# Substitutions in a minibinder against 5-formyltetrahydrofolate cyclo-ligase

The starting design was a 72-residue minibinder, modelled with its first helix and first strand lying against 5-formyltetrahydrofolate cyclo-ligase from Campylobacterales. All structures and effects on binding described here came from computation, with nothing measured at the bench.

Target sequence: MKESHKSDFRKSCIKRLEFSSRFLKFYKDKKTVEKLEKFIELYNFKNILLYIPMSMEVDVLPLINKLRKRQINVFVPFMYKDSFKLVRYRLPLQKKRFGIREPNNSFCIQPRIDLAIVPVVGMDKEWKRIGFGKGMYDRFFYRLDYKPTIVFTQLTLCKANETLSNKYDIQADFVITN

Starting binder: MFEDEVKNGVRTAKKFQNSSKAIINIPLPEDGEPLSEEQLEKLREKVRKALKENGITKPVTLIVGDQTVKVN

Structure prediction before any mutation:
């Protein structure tokens, strides 16, 4: 019954995000990116985990490009075993294809990040992440020996007024949406 | 009104002790109305009180959706 309720909430968030992405997405992305940029500048973050956006996620590619011009180190997930490793963002991504082209794994010593900008499907009353259910982000952060600042981002706010997560789900320090 | 968001914002402001200022960001639903001037002032005062109770004296800017106000 409780698992069904969490699943129903996740489904409602997906519908909400899909609907939001159909209209004025470029404008909403721009607003969100501007907020993220101000946040990064205020706290002087230098080693940032971002992501390669899917269709209903905030398009952070313009942010990545701006940060790299400012000599800020940007990393993105590279799928590895049951989670991911960090790889430095690189420019074979000019085409609109998901990160299919990492021919060089560019596997190196995993960097220490000070900020992670994490896409979410939703979040619960405790500000804990609700994703697609694969647990990759939760496993990644659980295995770190340090705690970076965690920002959840989504195109439109989808937050439950009840606890739906477990104690291992990651929690936001900040939430930034359009 | 925004109890969880205020608690979370204060918690985060404490986390960045070495910063000379802080931001508390409270997102609004996409279809939500902006706060009235009265609502925003009420929220600002709630945040100011919570910061004081937690010993936070540095400047804090409150962002609620697209609305920005200095708290202290």
């Amino acid at each position: 019954m409780k698992e069904s309720h969490k699943s129903d909430f996740r489904k409602s968030c997906i519908k909400r995000l899909e609907f939001s992405s159909r209209f004025l997405k470029f404008y909403k992305d721009k607003k969100t990116v501007e907020k993220l940029e101000k946040f990064i500048e205020l706290y002087n973050f230098k080693n940032i985990l971002l992501y390669i956006p899917m269709s209903m996620e905030v398009d952070v590619l313009p942010l990545i490009n701006k940060l790299r011009k400012r000599q800020i180190n940007v990393f993105v997930p590279f799928m590895y075993k049951d989670s991911f490793k960090l790889v430095r963002y690189r420019l074979p991504l000019q085409k609109k294809r998901f990160g299919i082209r990492e021919p060089n794994n560019s596997f190196c010593i995993q960097p220490r990040i000070d900020l992670a900008i994490v896409p979410v499907v939703g979040m619960d009353k405790e500000w804990k992440r609700i994703g697609f259910g694969k647990g990759m982000y939760d496993r990644f952060f659980y295995r770190l020996d340090y705690k970076p600042t965690i920002v959840f981002t989504q195109l439109t706010l989808c937050k439950a007024n009840e606890t739906l997560s477990n104690k291992y789900d990651i929690q936001a320090d900040f939430v930034i949406t359009n | 009104m925004f109890e969880d968001e205020v608690k979370n914002g204060v918690r985060t402001a404490k986390k960045f002790q070495n910063s000379s200022k802080a931001i508390i960001n409270i997102p609004l639903p996409e279809d939500g109305e902006p706060l009235s001037e009265e609502q925003l002032e009420k929220l600002r005062e709630k945040v100011r009180k919570a910061l004081k109770e937690n010993g936070i004296t540095k400047p804090v800017t409150l962002i609620v959706g697209d609305q920005t106000v200095k708290v202290n």

Along the binder's first helix, E5 and N8 rested against target W127, while T12 and F16 covered target F174. Binder I23, in the first strand, lay against target L42 and made a backbone hydrogen bond to target Y43. Salt bridges joined binder D4, K15, E30 and D66 to target K125, D173, K28 and the K31/K35 pair, respectively.

Each step below made a substitution in the best design so far, called the current lead.

## Step 1: E30M

E30M was expected to reduce affinity sharply. The binder's loop glutamate had hydrogen-bonded to target S20 and T156 and formed a salt bridge with target K28. Methionine has a similar reach but no charge, so it probably could not satisfy this polar site. The variant could not be placed reliably on the target, leaving its contacts unknown.

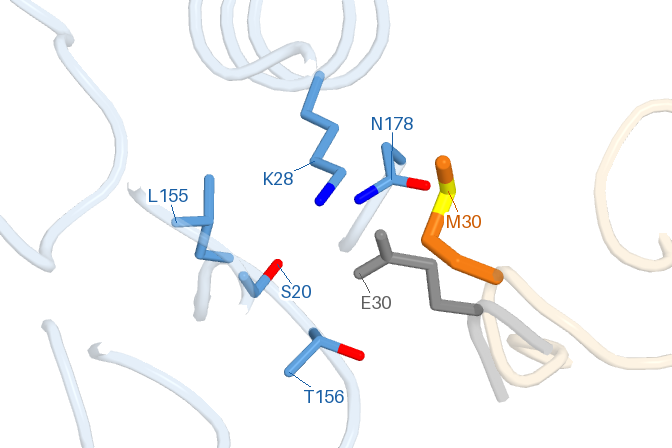
E30M with target S20, K28, L155, T156 and N178, showing the old side chain in gray, the new one in orange and target residues in blue. Dashes in these pictures mark polar contacts in a single prediction; only those that persist from model to model count as bonds in the text.

## Step 2: N8D

A large drop in affinity was predicted for N8D. The asparagine, in the binder's first helix, had leaned on target W127, and the variant had no trustworthy bound model. Aspartate is nearly the same shape, which points to charge as the problem, perhaps through repulsion from nearby target D173.

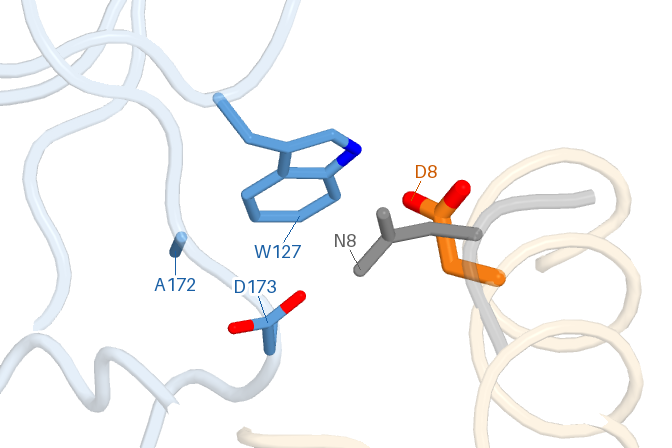
N8D with target W127, A172 and D173.

## Step 3: E5R

E5R was also expected to reduce affinity greatly. Binder E5 had lain against target W127 from the same helix, whereas the arginine variant's position on the target was uncertain. Arginine often pairs well with tryptophan, so the lost contact alone did not explain the result.

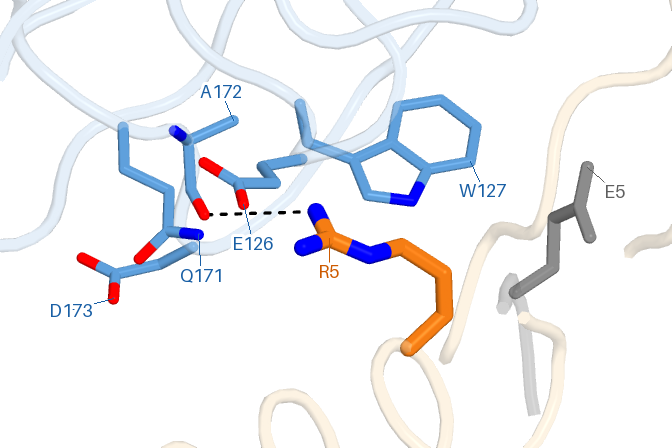
E5R with target E126, W127, Q171, A172 and D173.

## Step 4: S19Y

With S19Y, predicted affinity fell steeply. The small serine, in the loop after the binder's first helix, had sat against target Y43. Tyrosine could in principle stack there, but no dependable binding arrangement emerged, and the cause remained unclear.

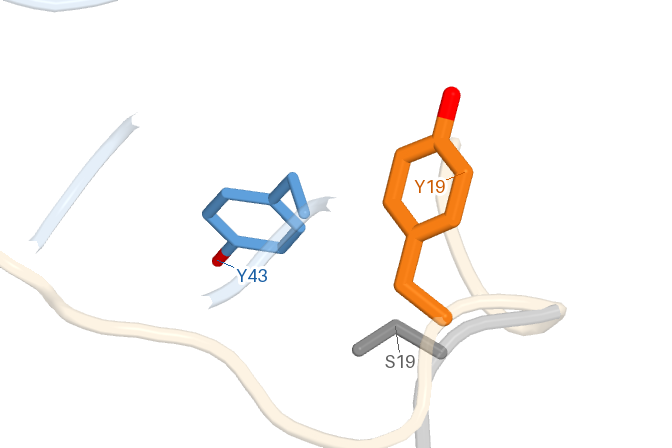
S19Y, laid onto the earlier design's pose, with target Y43.

## Step 5: F16L

F16L was expected to leave affinity about unchanged. The binder's phenylalanine had reached target Y43, F45, T149 and F174. Leucine kept only Y43 and F174, and binder K15 stopped nestling against target D173. A smaller hydrophobic group apparently covered enough of this aromatic patch, but without an advantage it was not kept.

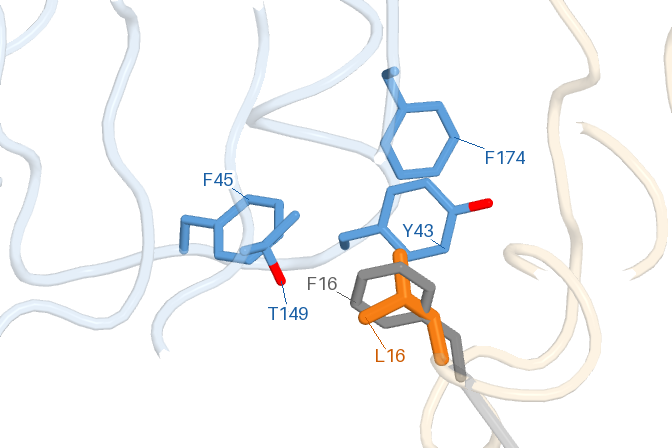
F16L with target Y43, F45, T149 and F174.

## Step 6: S19A

S19A was expected to reduce affinity. Alanine lost the serine's contact with target Y43 and found no consistent replacement. Elsewhere, binder D4 gained a salt bridge to target K159, while binder K15 came close to the like charge of target K147. The lost contact or that repulsion may have contributed.

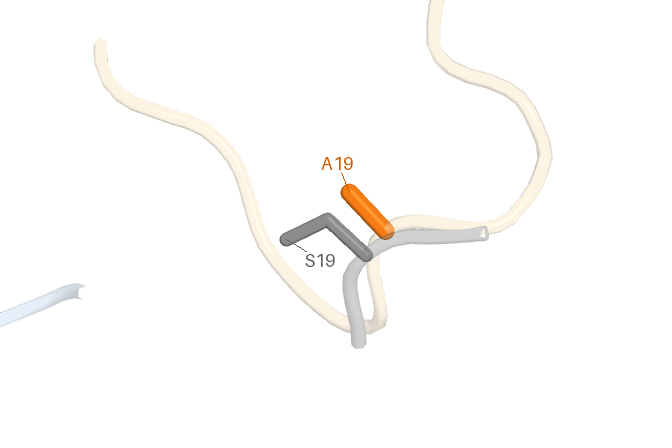
S19A, with the old binder laid onto the new pose and no target residue close enough to draw.

## Step 7: P29V

The prediction for P29V was much weaker binding. This binder loop proline had only grazed target R16 and L157. Valine made no lasting contact, and binder K15 lost its close fit against target D173. Such slight direct contact hardly explained the penalty, but proline restricts the backbone and may have held the loop carrying binder P27 and E30 in shape.

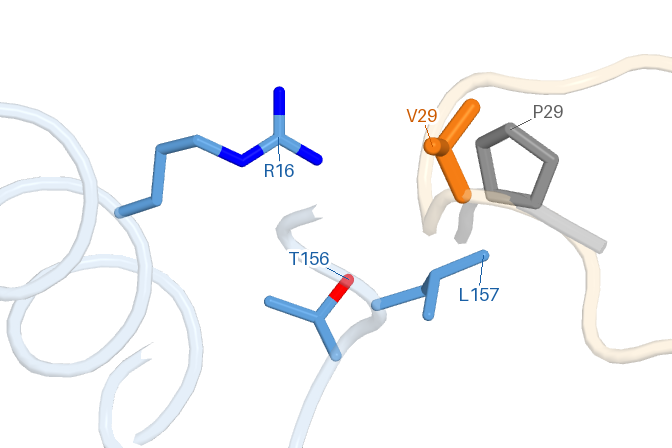
P29V with target R16, T156 and L157.

## Step 8: N25I

N25I was expected to enhance affinity substantially. The asparagine, in the binder's first strand, had hydrogen-bonded to the backbone of target V175. Isoleucine instead settled against target F174 and I176, and binder I23 gained contact with target Y43 and F174. Binder G65 lost its backbone hydrogen bond to target K35.

Burying a greasy side chain against this hydrophobic surface was apparently worth more than the lost hydrogen bonds. Isoleucine's branched shape also suits a strand. This variant became the current lead.

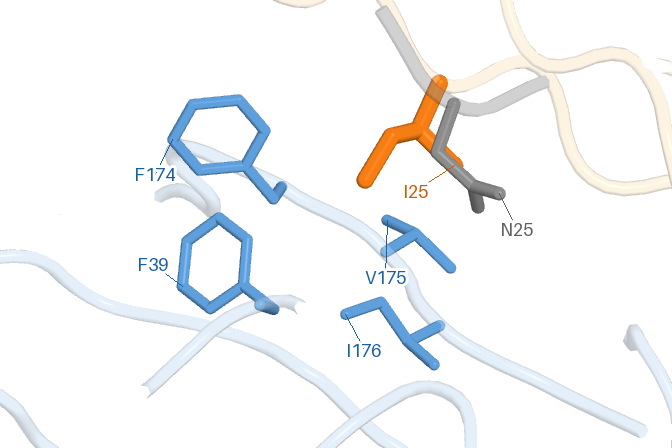
N25I with target F39, F174, V175 and I176.

## Step 9: L28A

Made on the N25I design, L28A was expected to reduce affinity heavily. Both leucine and alanine at this binder loop position merely brushed target L157 and T177. The losses appeared elsewhere, with binder D4 no longer lying against target K125, nor binder I23 against target F174. The leucine may have supported the binder's own structure.

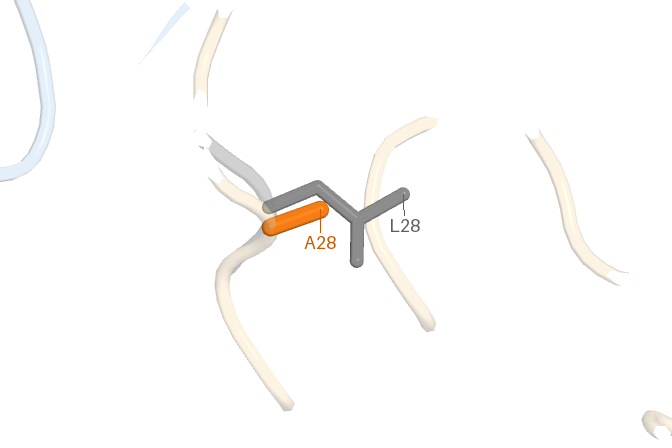
L28A, with no target residue close enough to draw.

## Step 10: R11T

Predicted affinity held roughly steady with R11T. From the binder's first helix, arginine had hydrogen-bonded to target Q171 and the backbone of target A172, whereas threonine had no regular partner. Binder D4 swapped target K125 for W127, binder N8 left W127, and binder T12 reached target Y43. Either the arginine's bonds were worth little or the rearrangement compensated. The current lead kept R11.

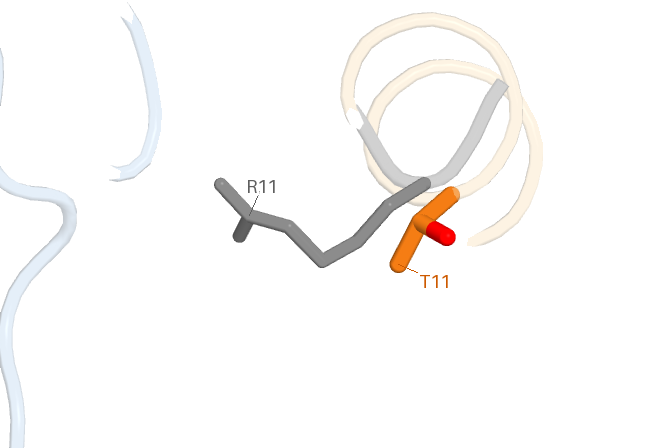
R11T, with the old binder laid onto the new pose and no target residue close enough to draw.

## Step 11: E5P

E5P was expected to reduce affinity by a wide margin. Proline still touched target W127, as glutamate had, but binder N8 lost that ring and binder D4 lost its salt bridge to target K125. New contacts from binder F16, P27 and G65 to target F45, T177 and K35, respectively, did not compensate. Proline lacks a backbone NH and may have distorted the helix, although arginine's similar result suggested that glutamate itself mattered here.

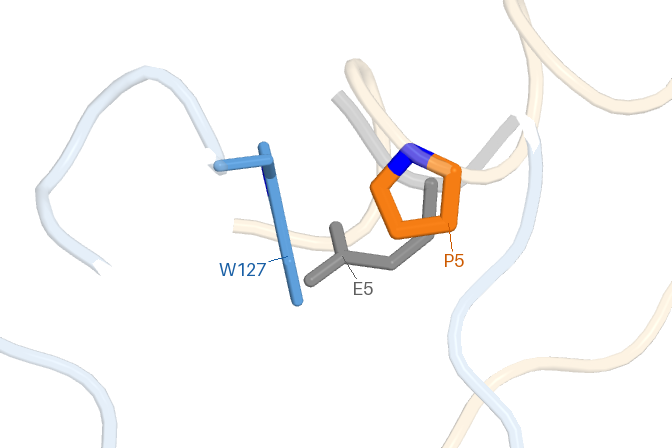
E5P, with the old binder laid onto the new pose, beside target W127.

## Step 12: N8H

N8H was expected to enhance affinity. Histidine kept the asparagine's contact with target W127, extended to target D173 and hydrogen-bonded to the backbone of target A172, a bond that binder R11 gave up. Its ring can both lie against an aromatic neighbor and donate a hydrogen bond, without aspartate's negative charge, which plausibly suited this site. The current lead now carried N25I+N8H.

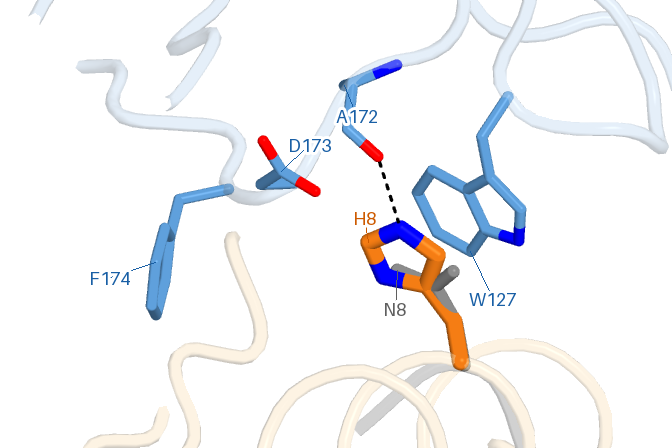
N8H with target W127, A172, D173 and F174.

## Step 13: R11V

R11V made no appreciable difference to predicted affinity and was not adopted. With H8 in place, the binder's arginine only skimmed target E126, W127 and Q171, and valine made no persistent contact. Together with R11T, this suggested that the interface did not depend on the arginine.

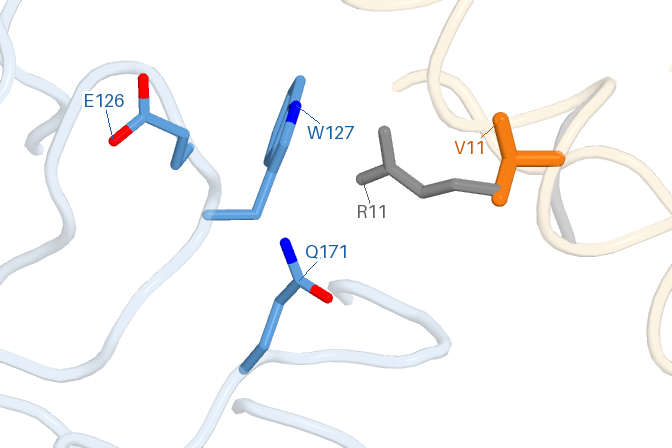
R11V with target E126, W127 and Q171.

## Step 14: H8E

H8E was expected to reduce affinity markedly. Glutamate stayed against target W127 but lost the histidine's contact with target D173 and its bond to target A172. Binder I25 also parted from target F174, and binder K21 lost a backbone hydrogen bond to target Y43, outweighing, it seemed, new contacts from binder S19, I23 and G65. As with N8D, an acid near target D173 was a likely liability.

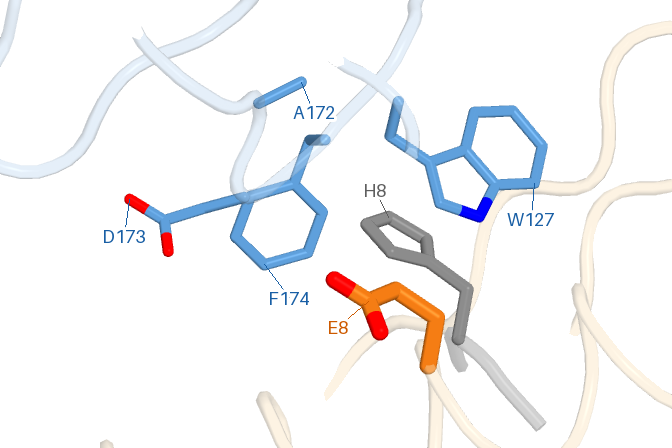
H8E with target W127, A172, D173 and F174.

## Step 15: S19F

For S19F, affinity was expected to stay much the same. The binder's serine by now had little contact with target Y43, and phenylalanine lay against it without a clear benefit, so serine stayed. Bulk alone was therefore a poor explanation for S19Y, though that substitution had been made in a different background.

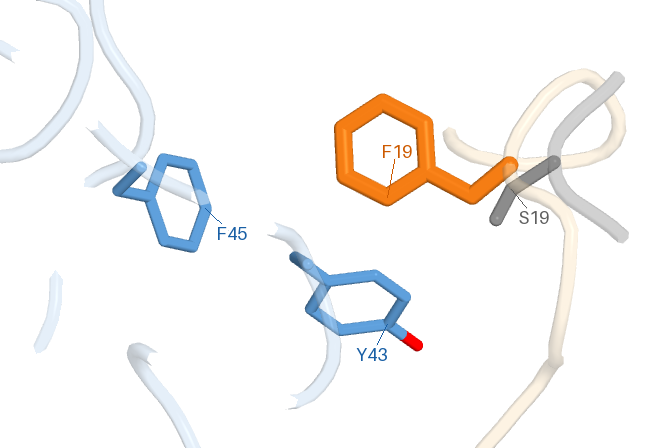
S19F with target Y43 and F45.

## Step 16: I23A

I23A was predicted to be about neutral and was not kept. Alanine gave up the isoleucine's side-chain contacts with target L42, Y43 and F174 but preserved the binder strand's backbone hydrogen bond to Y43. Binder S19 moved against Y43, while binder K21 lost its backbone bond to it. The main chain at position 23 may have mattered more than the side chain.

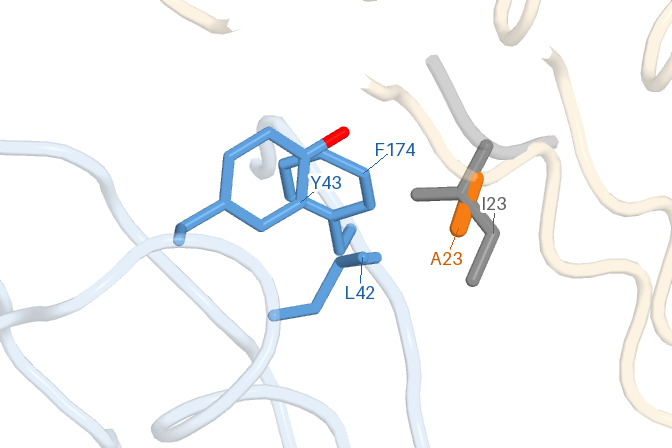
I23A with target L42, Y43 and F174.

## The final design

The best design overall was N8H+N25I. It had a confidently modelled interface and was expected to bind far more tightly than the start.

Final binder: MFEDEVKHGVRTAKKFQNSSKAIIIIPLPEDGEPLSEEQLEKLREKVRKALKENGITKPVTLIVGDQTVKVN

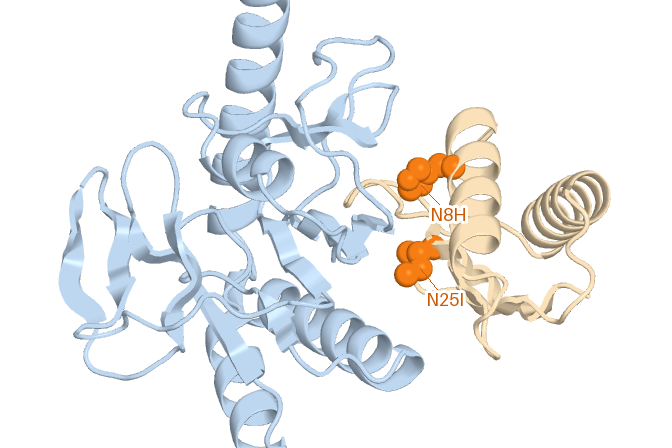
The final complex, with the target in pale blue, the binder in pale orange and the side chains that differ from the start as orange spheres.

## What this target wants from a binder

The predictions favored hydrophobic cover over target F174 and I176, above all from isoleucine at binder position 25. At binder position 8 they favored histidine, lying against target W127 and D173 and hydrogen-bonding to the backbone of A172. They also favored keeping binder E5 beside target W127, binder E30 at the polar site around target S20 and K28, and binder L28 and P29, which may shape their loop.

Other binder positions were more forgiving. Position 16 accepted leucine, position 11 accepted threonine or valine, and position 23 accepted alanine with its backbone bond intact. Position 19 tolerated phenylalanine in the final background, though tyrosine and alanine were disfavored in the starting one.

The predictions argued against acids at binder position 8, arginine or proline at 5 and methionine at 30, and against assuming that a residue with little target contact is free to change.